# Changing a minibinder against the putative acetyltransferase YvoF

The starting design is an 89-residue minibinder that lays two helices against a mostly helical patch of the putative acetyltransferase YvoF. All structures and binding effects here are computed, not measured.

Target sequence: MRRVERHRTEPINSLWFWYKTVNPLRAVFNFIVIYTARFVPFLPLKNSMYRLTGMKVGKNVSIGLMAMFDIFFPELIEIGDNTIIGYNSTILAHEYMVKEWGKGKVVIGKDVTIGTNVTILPGVIIGNGSTVSACSLVNRDVPDYAFVGGIPIKPLK

Starting design: SKKEQKAMLEFIQRILEAFKKILQERAAKVAAKLAKIAEEAASGDDSDKEKKDREEKREMLEADMAVIMTFIRIVETKQVKTARLLKKV

The predicted pose of the binder on its target:
């Protein structure tokens, strides 16, 4: 089960109230920085840009090109030392639905390998030393040193 | 129209000032972390591993500060350009 703090909304879908959940100018700032960082190939600069938004990015993290991160709550995303995030992966810390919205912290441990085109949903912990295969949907916690993959993830060993 | 151009440029000025404040806020947080690291280094009772970890963190924070200051310079350049355009309207 994902650790997501949920809030009901009415009478229209929850995304219409996004400006009440986050400072709009901070969200625009986060978007510009995070979107631009997708195209930066120089890893130390890219990591500094992500930290600028409040994301917690450890030492020697390698984030591939085109990776996308939550623009509303980047401060809820943690990436441990020496972790690799593959090309075009998406890490989310919020979700909006018709009758509710939610946010949840994402913790990616150290020495983790995240493959290309992986989607990580809010409120999960990806354990140290684990591997998530390319094109996977992470909808639950991944144990330390586990090898998982699929839509949604399953053990691969 | 010129009235619409003026309103848009004034809105851009407000956005640029907000971004500068966000960046300055970040710079202050990084400066505080750097000051804390300097205090810890002055205490002097560290293993070689602790000294290496602290130096790596200091280098990362200094790089973060350099990026913040570069973005502030970019915003300030855009503020100057916007002000010049407003004088023409």
């Amino acid at each position: 089960m994902r650790r997501v703090e949920r809030h009901r909304t009415e009478p229209i879908n929850s995304l219409w109230f996004w400006y009440k959940t986050v400072n709009p100018l901070r969200a625009v700032f986060n978007f510009i920085v995070i979107y631009t960082a997708r195209f930066v190939p120089f890893l130390p600069l890219k990591n500094s840009m992500y930290r600028l938004t409040g994301m917690k990015v450890g030492k020697n993290v390698s984030i591939g090109l085109m990776a996308m991160f939550d623009i509303f709550f980047p401060e809820l995303i943690e990436i441990g030392d020496n972790t690799i995030i593959g090309y075009n992966s998406t890490i989310l810390a919020h979700e909006y639905m018709v009758k509710e919205w939610g946010k949840g912290k994402v913790v990616i441990g150290k020495d983790v390998t995240i493959g290309t085109n992986v989607t990580i949903l809010p409120g999960v912990i990806i354990g140290n030393g684990s591997t998530v295969s390319a094109c996977s949907l992470v909808n639950r916690d991944v144990p330390d040193y586990a090898f998982v993959g699929g839509i949604p993830i399953k053990p691969l060993k | 129209s010129k009235k619409e151009q003026k309103a848009m440029l004034e809105f851009i000025q407000r956005i640029l000032e907000a971004f500068k404040k966000i960046l300055q806020e970040r710079a202050a947080k990084v400066a505080a972390k750097l000051a804390k690291i300097a205090e810890e280094a002055a205490s002097g009772d560290d293993s070689d591993k602790e000294k290496k970890d602290r130096e790596e963190k200091r280098e990362m924070l200094e790089a973060d500060m350099a990026v913040i200051m570069t973005f502030i310079r970019i915003v300030e350049t855009k503020q100057v350009k916007t002000a010049r355009l407003l004088k023409k309207v």

On binder helix 1, A18, F19, I22 and L23 cover a hydrophobic surface formed by target L25, V28, F29, I32 and L52. Binder E25 forms a salt bridge with target R26, while the binder's own R26 rests on target L52 and hydrogen-bonds to its backbone.

On binder helix 2, V67, I68 and F71 meet target L45, S48, M49 and L52. Binder D64 hydrogen-bonds to target S48 and pairs with target R51, against which binder M60 also lies. Binder D53 and E56 pair with K59 in a target loop.

## 1. Mutant V67G

Problem: If we make V67G, do we lose predicted affinity?

Solution: Yes, predicted affinity falls. Binder V67 sits against target L45 and S48, whereas the mutant cannot be placed reliably. Glycine probably costs both that packing and some helix stability. The starting design stays.

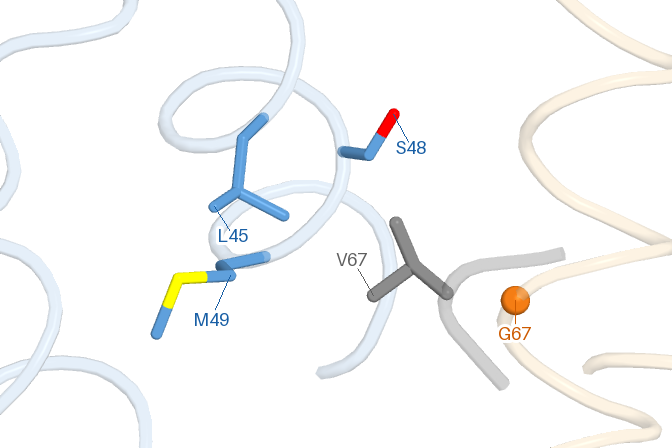
V67G near target L45, S48 and M49, with the old side chain in gray, the new residue in orange and target residues in blue. Here and below, any dashes link polar atoms that lie close in one sampled model; a bond that most other predictions lack is treated as absent in the text.

## 2. Mutant I15T/K57D

Problem: After I15T/K57D, is the binder predicted to attach better than before?

Solution: Yes, it is predicted to attach better. Binder position 15 only grazes target L25, before and after. Binder K57 has no stable partner, but D57 forms a salt bridge with target K59. Replacing a like charge with an opposite one plausibly helps, although neither change is tested alone. Both are carried forward.

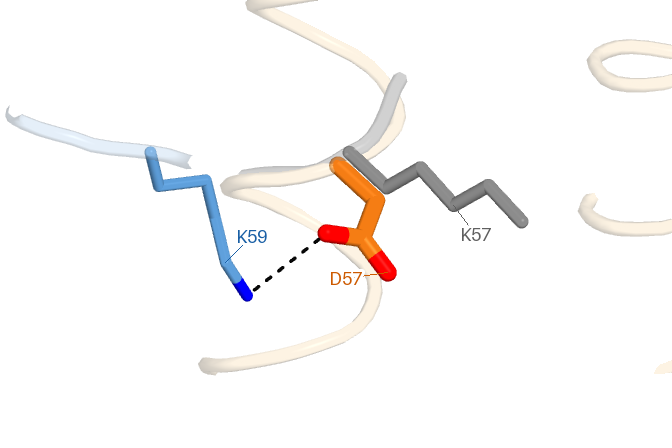
K57D beside target K59.

## 3. Mutant I22Q

Problem: How does I22Q affect predicted recognition of the target?

Solution: Predicted recognition suffers. Binder I22 lies against target R26 and F29. Glutamine keeps only the latter contact and adds a hydrogen bond to target N30. Binder E25 also loses its salt bridge, and binder V67 leaves target L45. The new polar bond apparently cannot repay the lost contacts, so isoleucine stays.

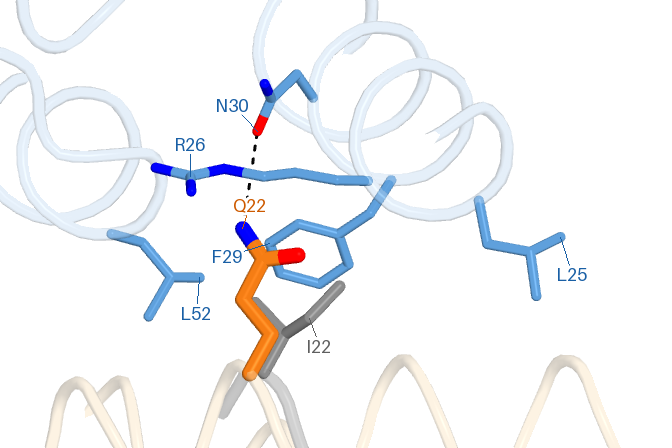
I22Q among target R26, F29 and N30.

## 4. Mutant F19V/I22Y/R26W/E56D

Problem: Does F19V/I22Y/R26W/E56D cost predicted affinity?

Solution: Yes, predicted affinity falls sharply, and no dependable arrangement emerges. In the best design so far, binder F19 and I22 share target F29, binder R26 hydrogen-bonds to the backbone of target R51, and binder E56 pairs with target K59. Resizing them all may spoil the fit, but no single change can be blamed.

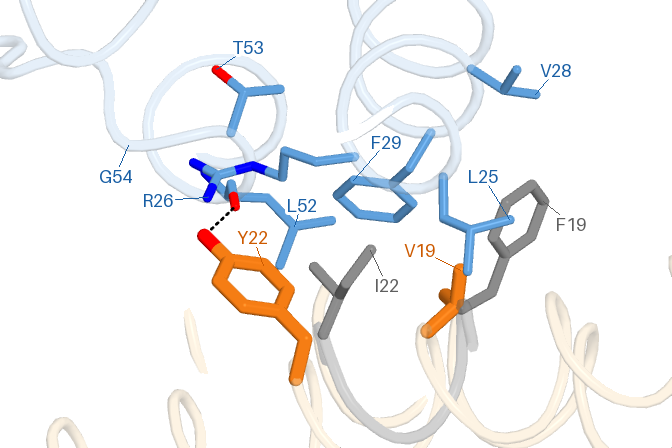
I22Y and F19V near target L25, R26, V28 and F29.

## 5. Mutant I22V/E25D/R26W/A63L

Problem: Should we expect better attachment after I22V/E25D/R26W/A63L?

Solution: No, predicted attachment is far poorer, and the binder's position becomes uncertain. The changes shorten binder I22 and E25, which both contact target R26, put a bulky ring beside target L52, and enlarge a residue near target S48. Lost reach or crowding could be responsible. None is kept.

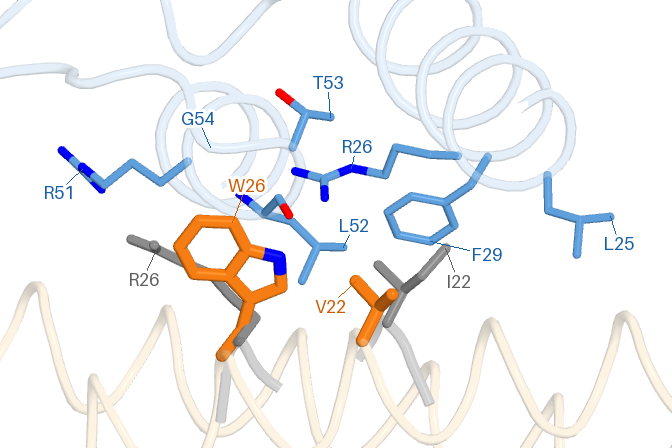
R26W and I22V near target R26, F29, R51 and L52.

## 6. Mutant L23I

Problem: What does L23I do to modelled recognition?

Solution: Modelled recognition improves. Isoleucine touches target F29 and L52 just as leucine does, while binder I68 eases away from target L52. The contacts do not explain the gain, though the differently branched side chain may fit this hydrophobic spot better. L23I joins the best design so far.

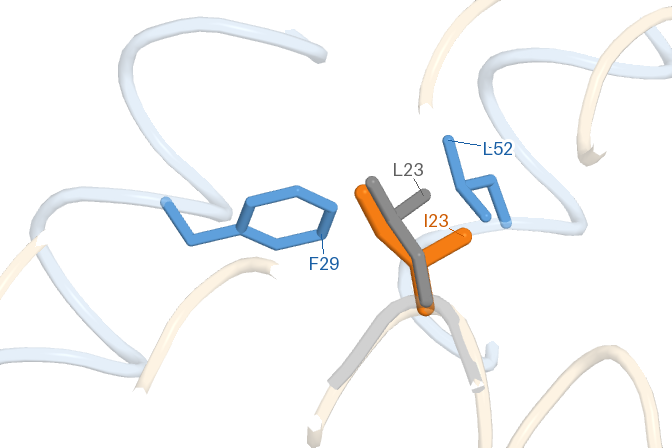
L23I beside target F29 and L52.

## 7. Mutant I23L/D57E/A63M/K78L

Problem: If we make I23L/D57E/A63M/K78L, does computed affinity drop?

Solution: Yes, computed affinity drops. Binder M63 gains contact with target P44 and L45, and binder I68 returns to target L52, but binder E57 lacks aspartate's salt bridge to target K59. Binder position 78 has no lasting contact either way. Losing the bridge and undoing L23I may outweigh the added packing, and the mutant is set aside.

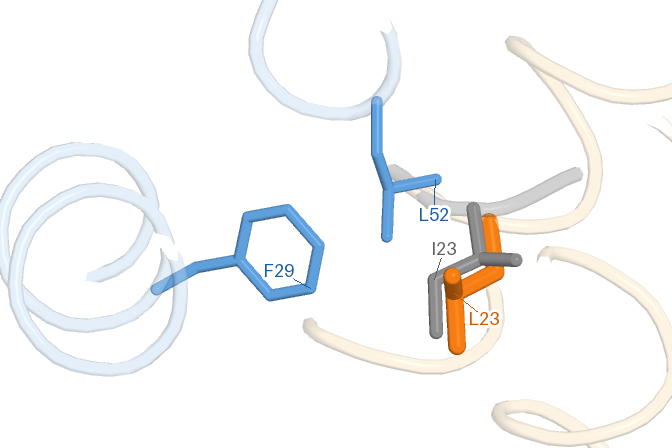
I23L beside target F29 and L52.

## 8. Mutant R14K/E25G/R26E/A63H

Problem: With R14K/E25G/R26E/A63H, is the binder expected to attach better?

Solution: No, it is expected to attach about as before. Binder G25 gives up the salt bridge to target R26, but binder E26 takes it over while still touching target L52. Binder H63 meets target P44 and hydrogen-bonds to target S48, and binder position 14 remains unengaged. Gains and losses may cancel. The changes are not kept.

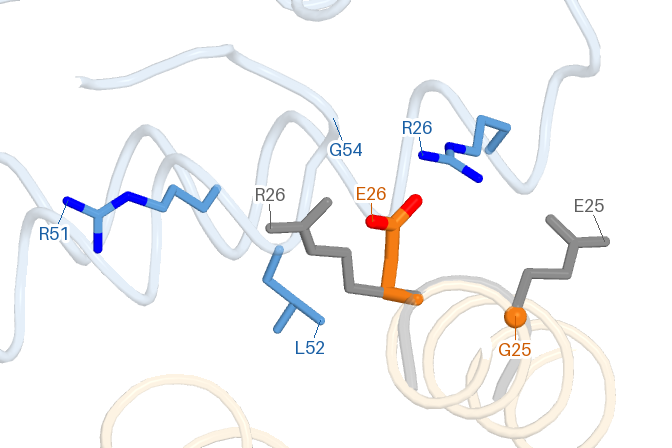
R26E and E25G near target R26, R51 and L52.

## 9. Mutant F19V/I22V/M60D/F71Y

Problem: What is the predicted effect of F19V/I22V/M60D/F71Y on recognition?

Solution: Predicted recognition suffers greatly, leaving no trustworthy placement. The valines offer less surface to target F29, aspartate replaces the methionine lying along target R51 and K59, and tyrosine brings a hydroxyl toward hydrophobic target M49 and L52. Poorer nonpolar packing is a likely cause, but the contributions cannot be separated.

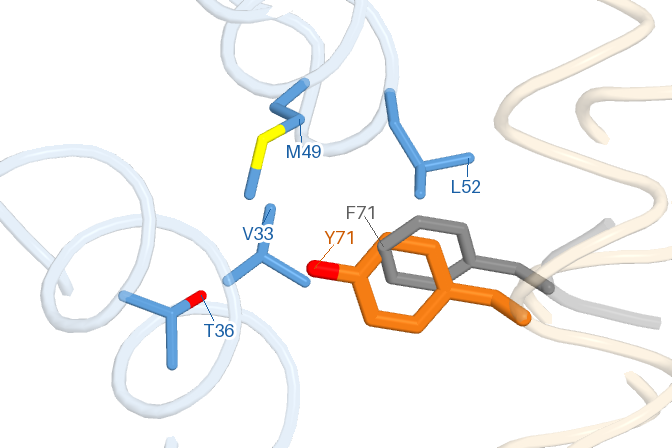
F71Y among target V33, T36, M49 and L52.

## 10. Mutant F19L/F71P

Problem: Do we lose modelled affinity with F19L/F71P?

Solution: Yes, modelled affinity falls steeply. Binder L19 keeps target F29 but trades target I32 for L25. Binder P71 merely brushes target F29 and L52, whereas phenylalanine covers target M49 and L52. Binder A18, I22 and I23 lose contacts, while binder T15, D64 and V67 gain some. Removing both rings, and perhaps distorting helix 2 with proline, seems to shift the interface.

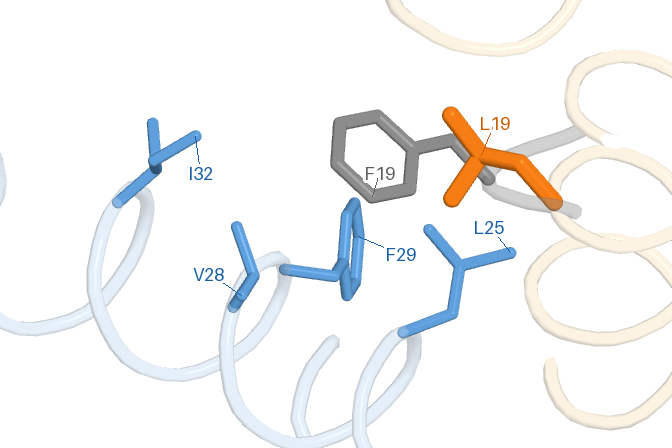
F19L among target L25, V28, F29 and I32.

## 11. Mutant A18I/M60L

Problem: Is predicted attachment better after A18I/M60L?

Solution: No, the binder is predicted to attach less well. Binder position 18 still meets target L25, and binder position 60 still meets target R51 and K59, so the contacts leave the loss unexplained. Branched side chains might fit less comfortably at either site. Neither change is kept.

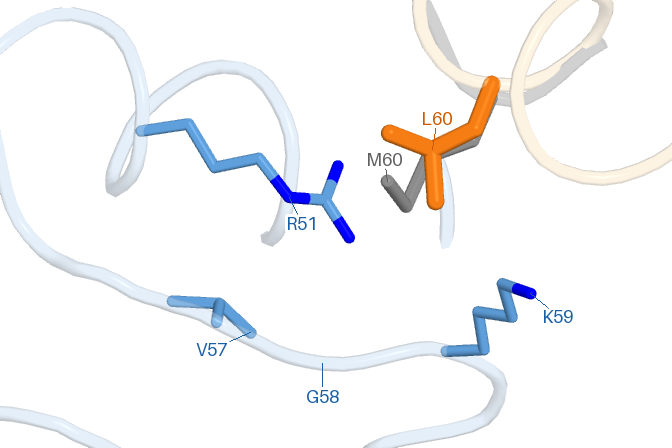
M60L near target R51, V57 and K59.

## 12. Mutant I23L/R26D

Problem: How does computed recognition respond to I23L/R26D?

Solution: Computed recognition suffers badly. Binder D26 loses arginine's hydrogen bond to the backbone of target R51 and hardly reaches target R26 and L52. Binder L23 loses target L52 and binder E25 loses its salt bridge, although binder I68 regains target L52. Aspartate may be too short here, but the mutant also reverses the favorable L23I.

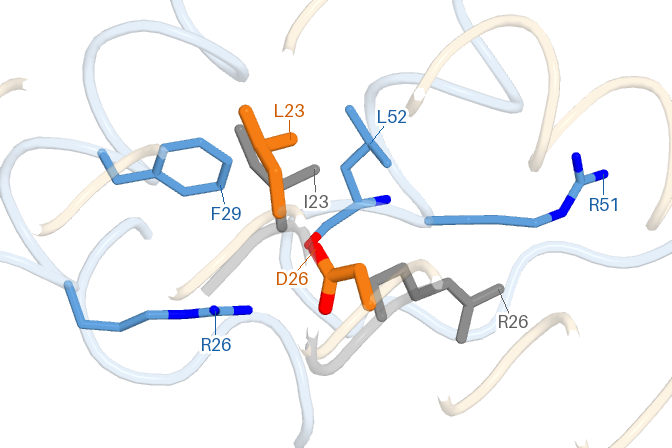
R26D and I23L near target R26, F29, R51 and L52.

## 13. Mutant F19E/E56Q

Problem: If we make F19E/E56Q, is affinity expected to fall?

Solution: Yes, expected affinity falls a long way, and the complex cannot be modelled with confidence. Glutamate puts a charge where binder F19 covers target F29 and I32, while glutamine removes a charge that pairs with target K59. Burying an acid on a hydrophobic surface is probably costly, though this pair does not isolate it.

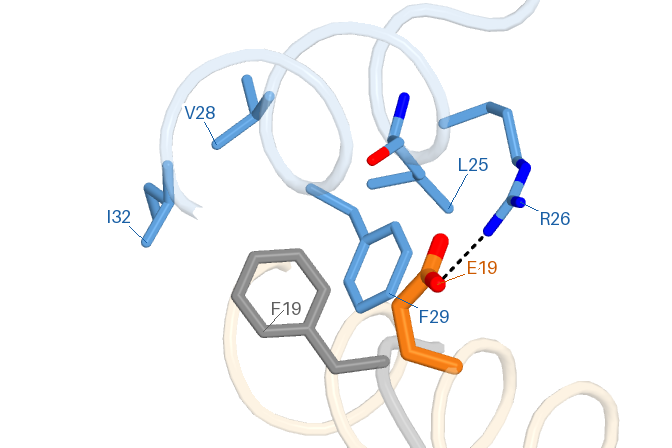
F19E among target L25, V28, F29 and I32.

## 14. Mutant E25S/R26M/D53N/D64H

Problem: After E25S/R26M/D53N/D64H, does the modelled binder attach better?

Solution: No, modelled attachment is much weaker, with no clear binding position. The changes remove the acids that pair with target R26 and R51, along with the arginine that bonds to the target backbone. Binder D53 only skims target K59 beforehand. Losing several polar links together could account for the result.

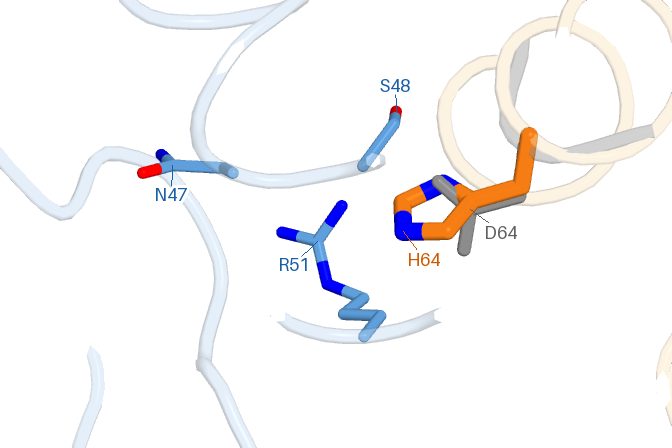
D64H near target N47, S48 and R51, with the mutant laid onto the earlier design's pose.

## 15. Mutant D64S

Problem: What does D64S mean for predicted recognition?

Solution: Predicted recognition suffers severely, and this one change leaves the placement in doubt. Binder D64 both hydrogen-bonds to target S48 and forms a salt bridge with target R51. Serine, shorter and neutral, presumably cannot do both jobs. Aspartate stays.

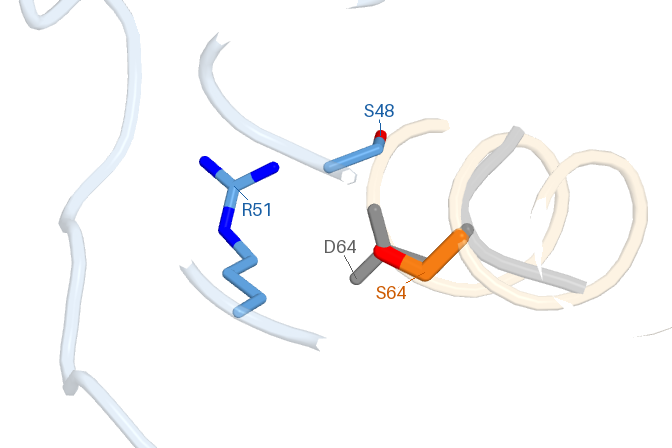
D64S beside target S48 and R51.

## 16. Mutant E56Q

Problem: Does E56Q alone lower predicted affinity?

Solution: No, predicted affinity is about the same. Binder Q56 loses the salt bridge but still leans on target K59, and neighboring binder D57 may supply enough negative charge. This points to F19E as the likelier cause of the loss in mutant 13. The best design so far keeps E56.

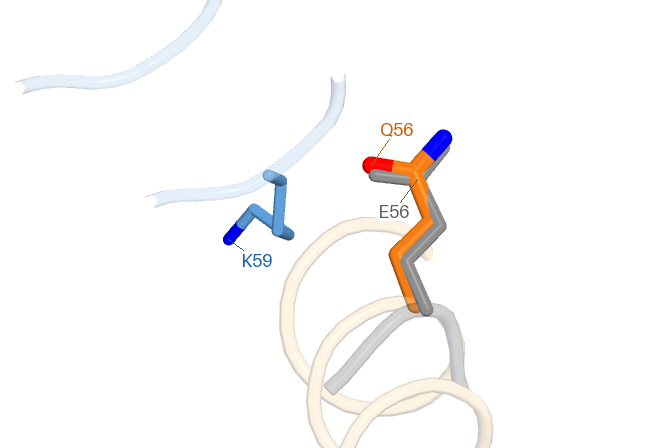
E56Q beside target K59.

## 17. Mutant F19V/A63Y/D64N/V67T

Problem: Is the binder predicted to attach better with F19V/A63Y/D64N/V67T?

Solution: No, it is predicted to attach far less well, and its orientation is unresolved. The binder loses its ring against target F29 and I32 and its charge opposite target R51, while gaining bulk and polarity near target S48. Given mutant 15, D64N is a reasonable suspect, but any of the changes may contribute.

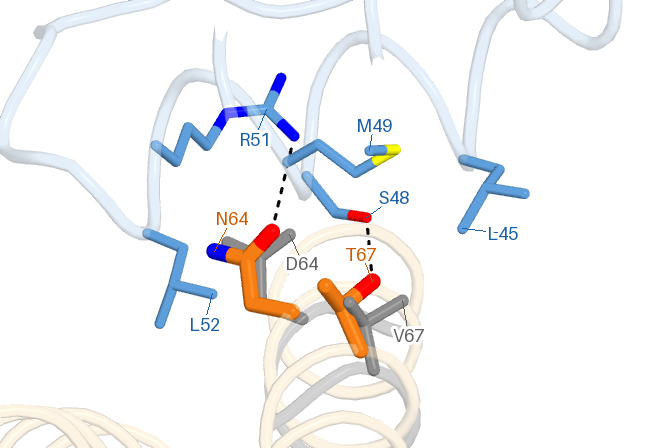
D64N and V67T near target L45, S48, M49 and R51.

## 18. Mutant R14V/R26H/A63R/I68A

Problem: How does R14V/R26H/A63R/I68A affect modelled recognition?

Solution: Modelled recognition improves. Binder H26 preserves the hydrogen bond to the backbone of target R51 and the contact with target L52, and also rests against target R51. Binder R63 reaches target P44, whereas alanine only grazes target S48. Binder V14 now brushes target L25, and binder A68, like isoleucine before it, scarcely meets target L52. The added packing may explain the gain, though no change is isolated. All are kept.

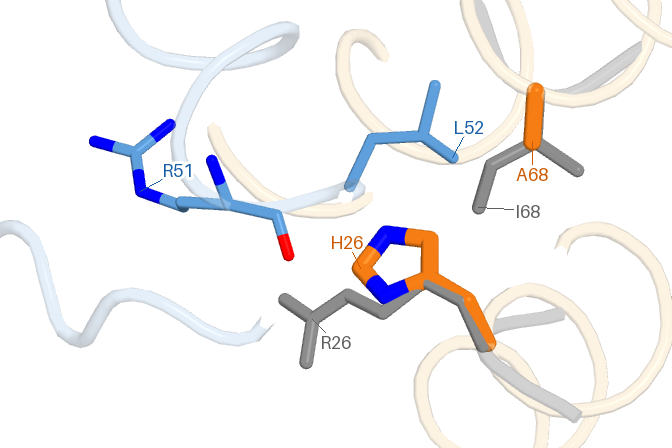
R26H and I68A near target R51 and L52.

## The final design

Mutant 18 is the best overall, carrying R14V/I15T/L23I/R26H/K57D/A63R/I68A. It is predicted to bind far better than the starting design, and its interface is modelled with confidence.

Final design: SKKEQKAMLEFIQVTLEAFKKIIQEHAAKVAAKLAKIAEEAASGDDSDKEKKDREEDREMLERDMAVAMTFIRIVETKQVKTARLLKKV

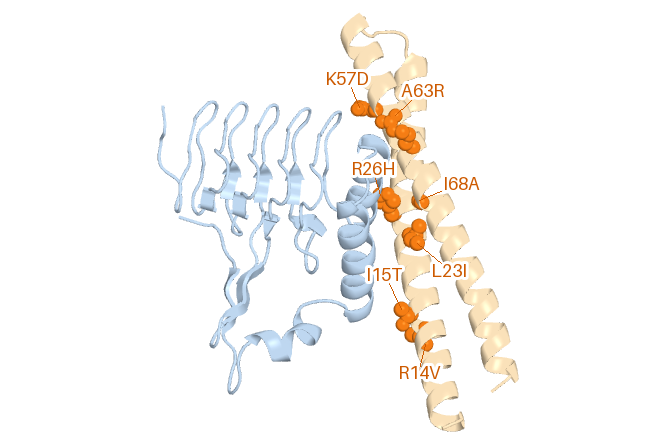
The final complex, with the target in pale blue, the binder in pale orange and side chains that differ from the start as orange spheres.

## What this target wants from a binder

The predictions favor a hydrophobic center. On the binder, that means F19 against target V28, F29 and I32, isoleucines at 22 and 23 around target F29, V67 against target L45 and S48, and F71 against target M49 and L52. Single changes support binder I22, I23 and V67, while the evidence for the phenylalanines comes from combined changes.

Around that center, they favor binder D64 for target S48 and R51, an acid near target K59, apparently best supplied by binder D57, and a residue at binder position 26 that reaches target L52, as histidine does. The best design also keeps an acid facing target R26 and binder M60 along target R51 and K59. The charge on binder E56 appears dispensable when D57 is present.

The predictions argue against glutamine at binder position 22, glycine at 67 and loss of the acid at 64. Less directly, they also discourage a smaller or charged residue at binder position 19, aspartate or tryptophan at 26, and proline or tyrosine at 71.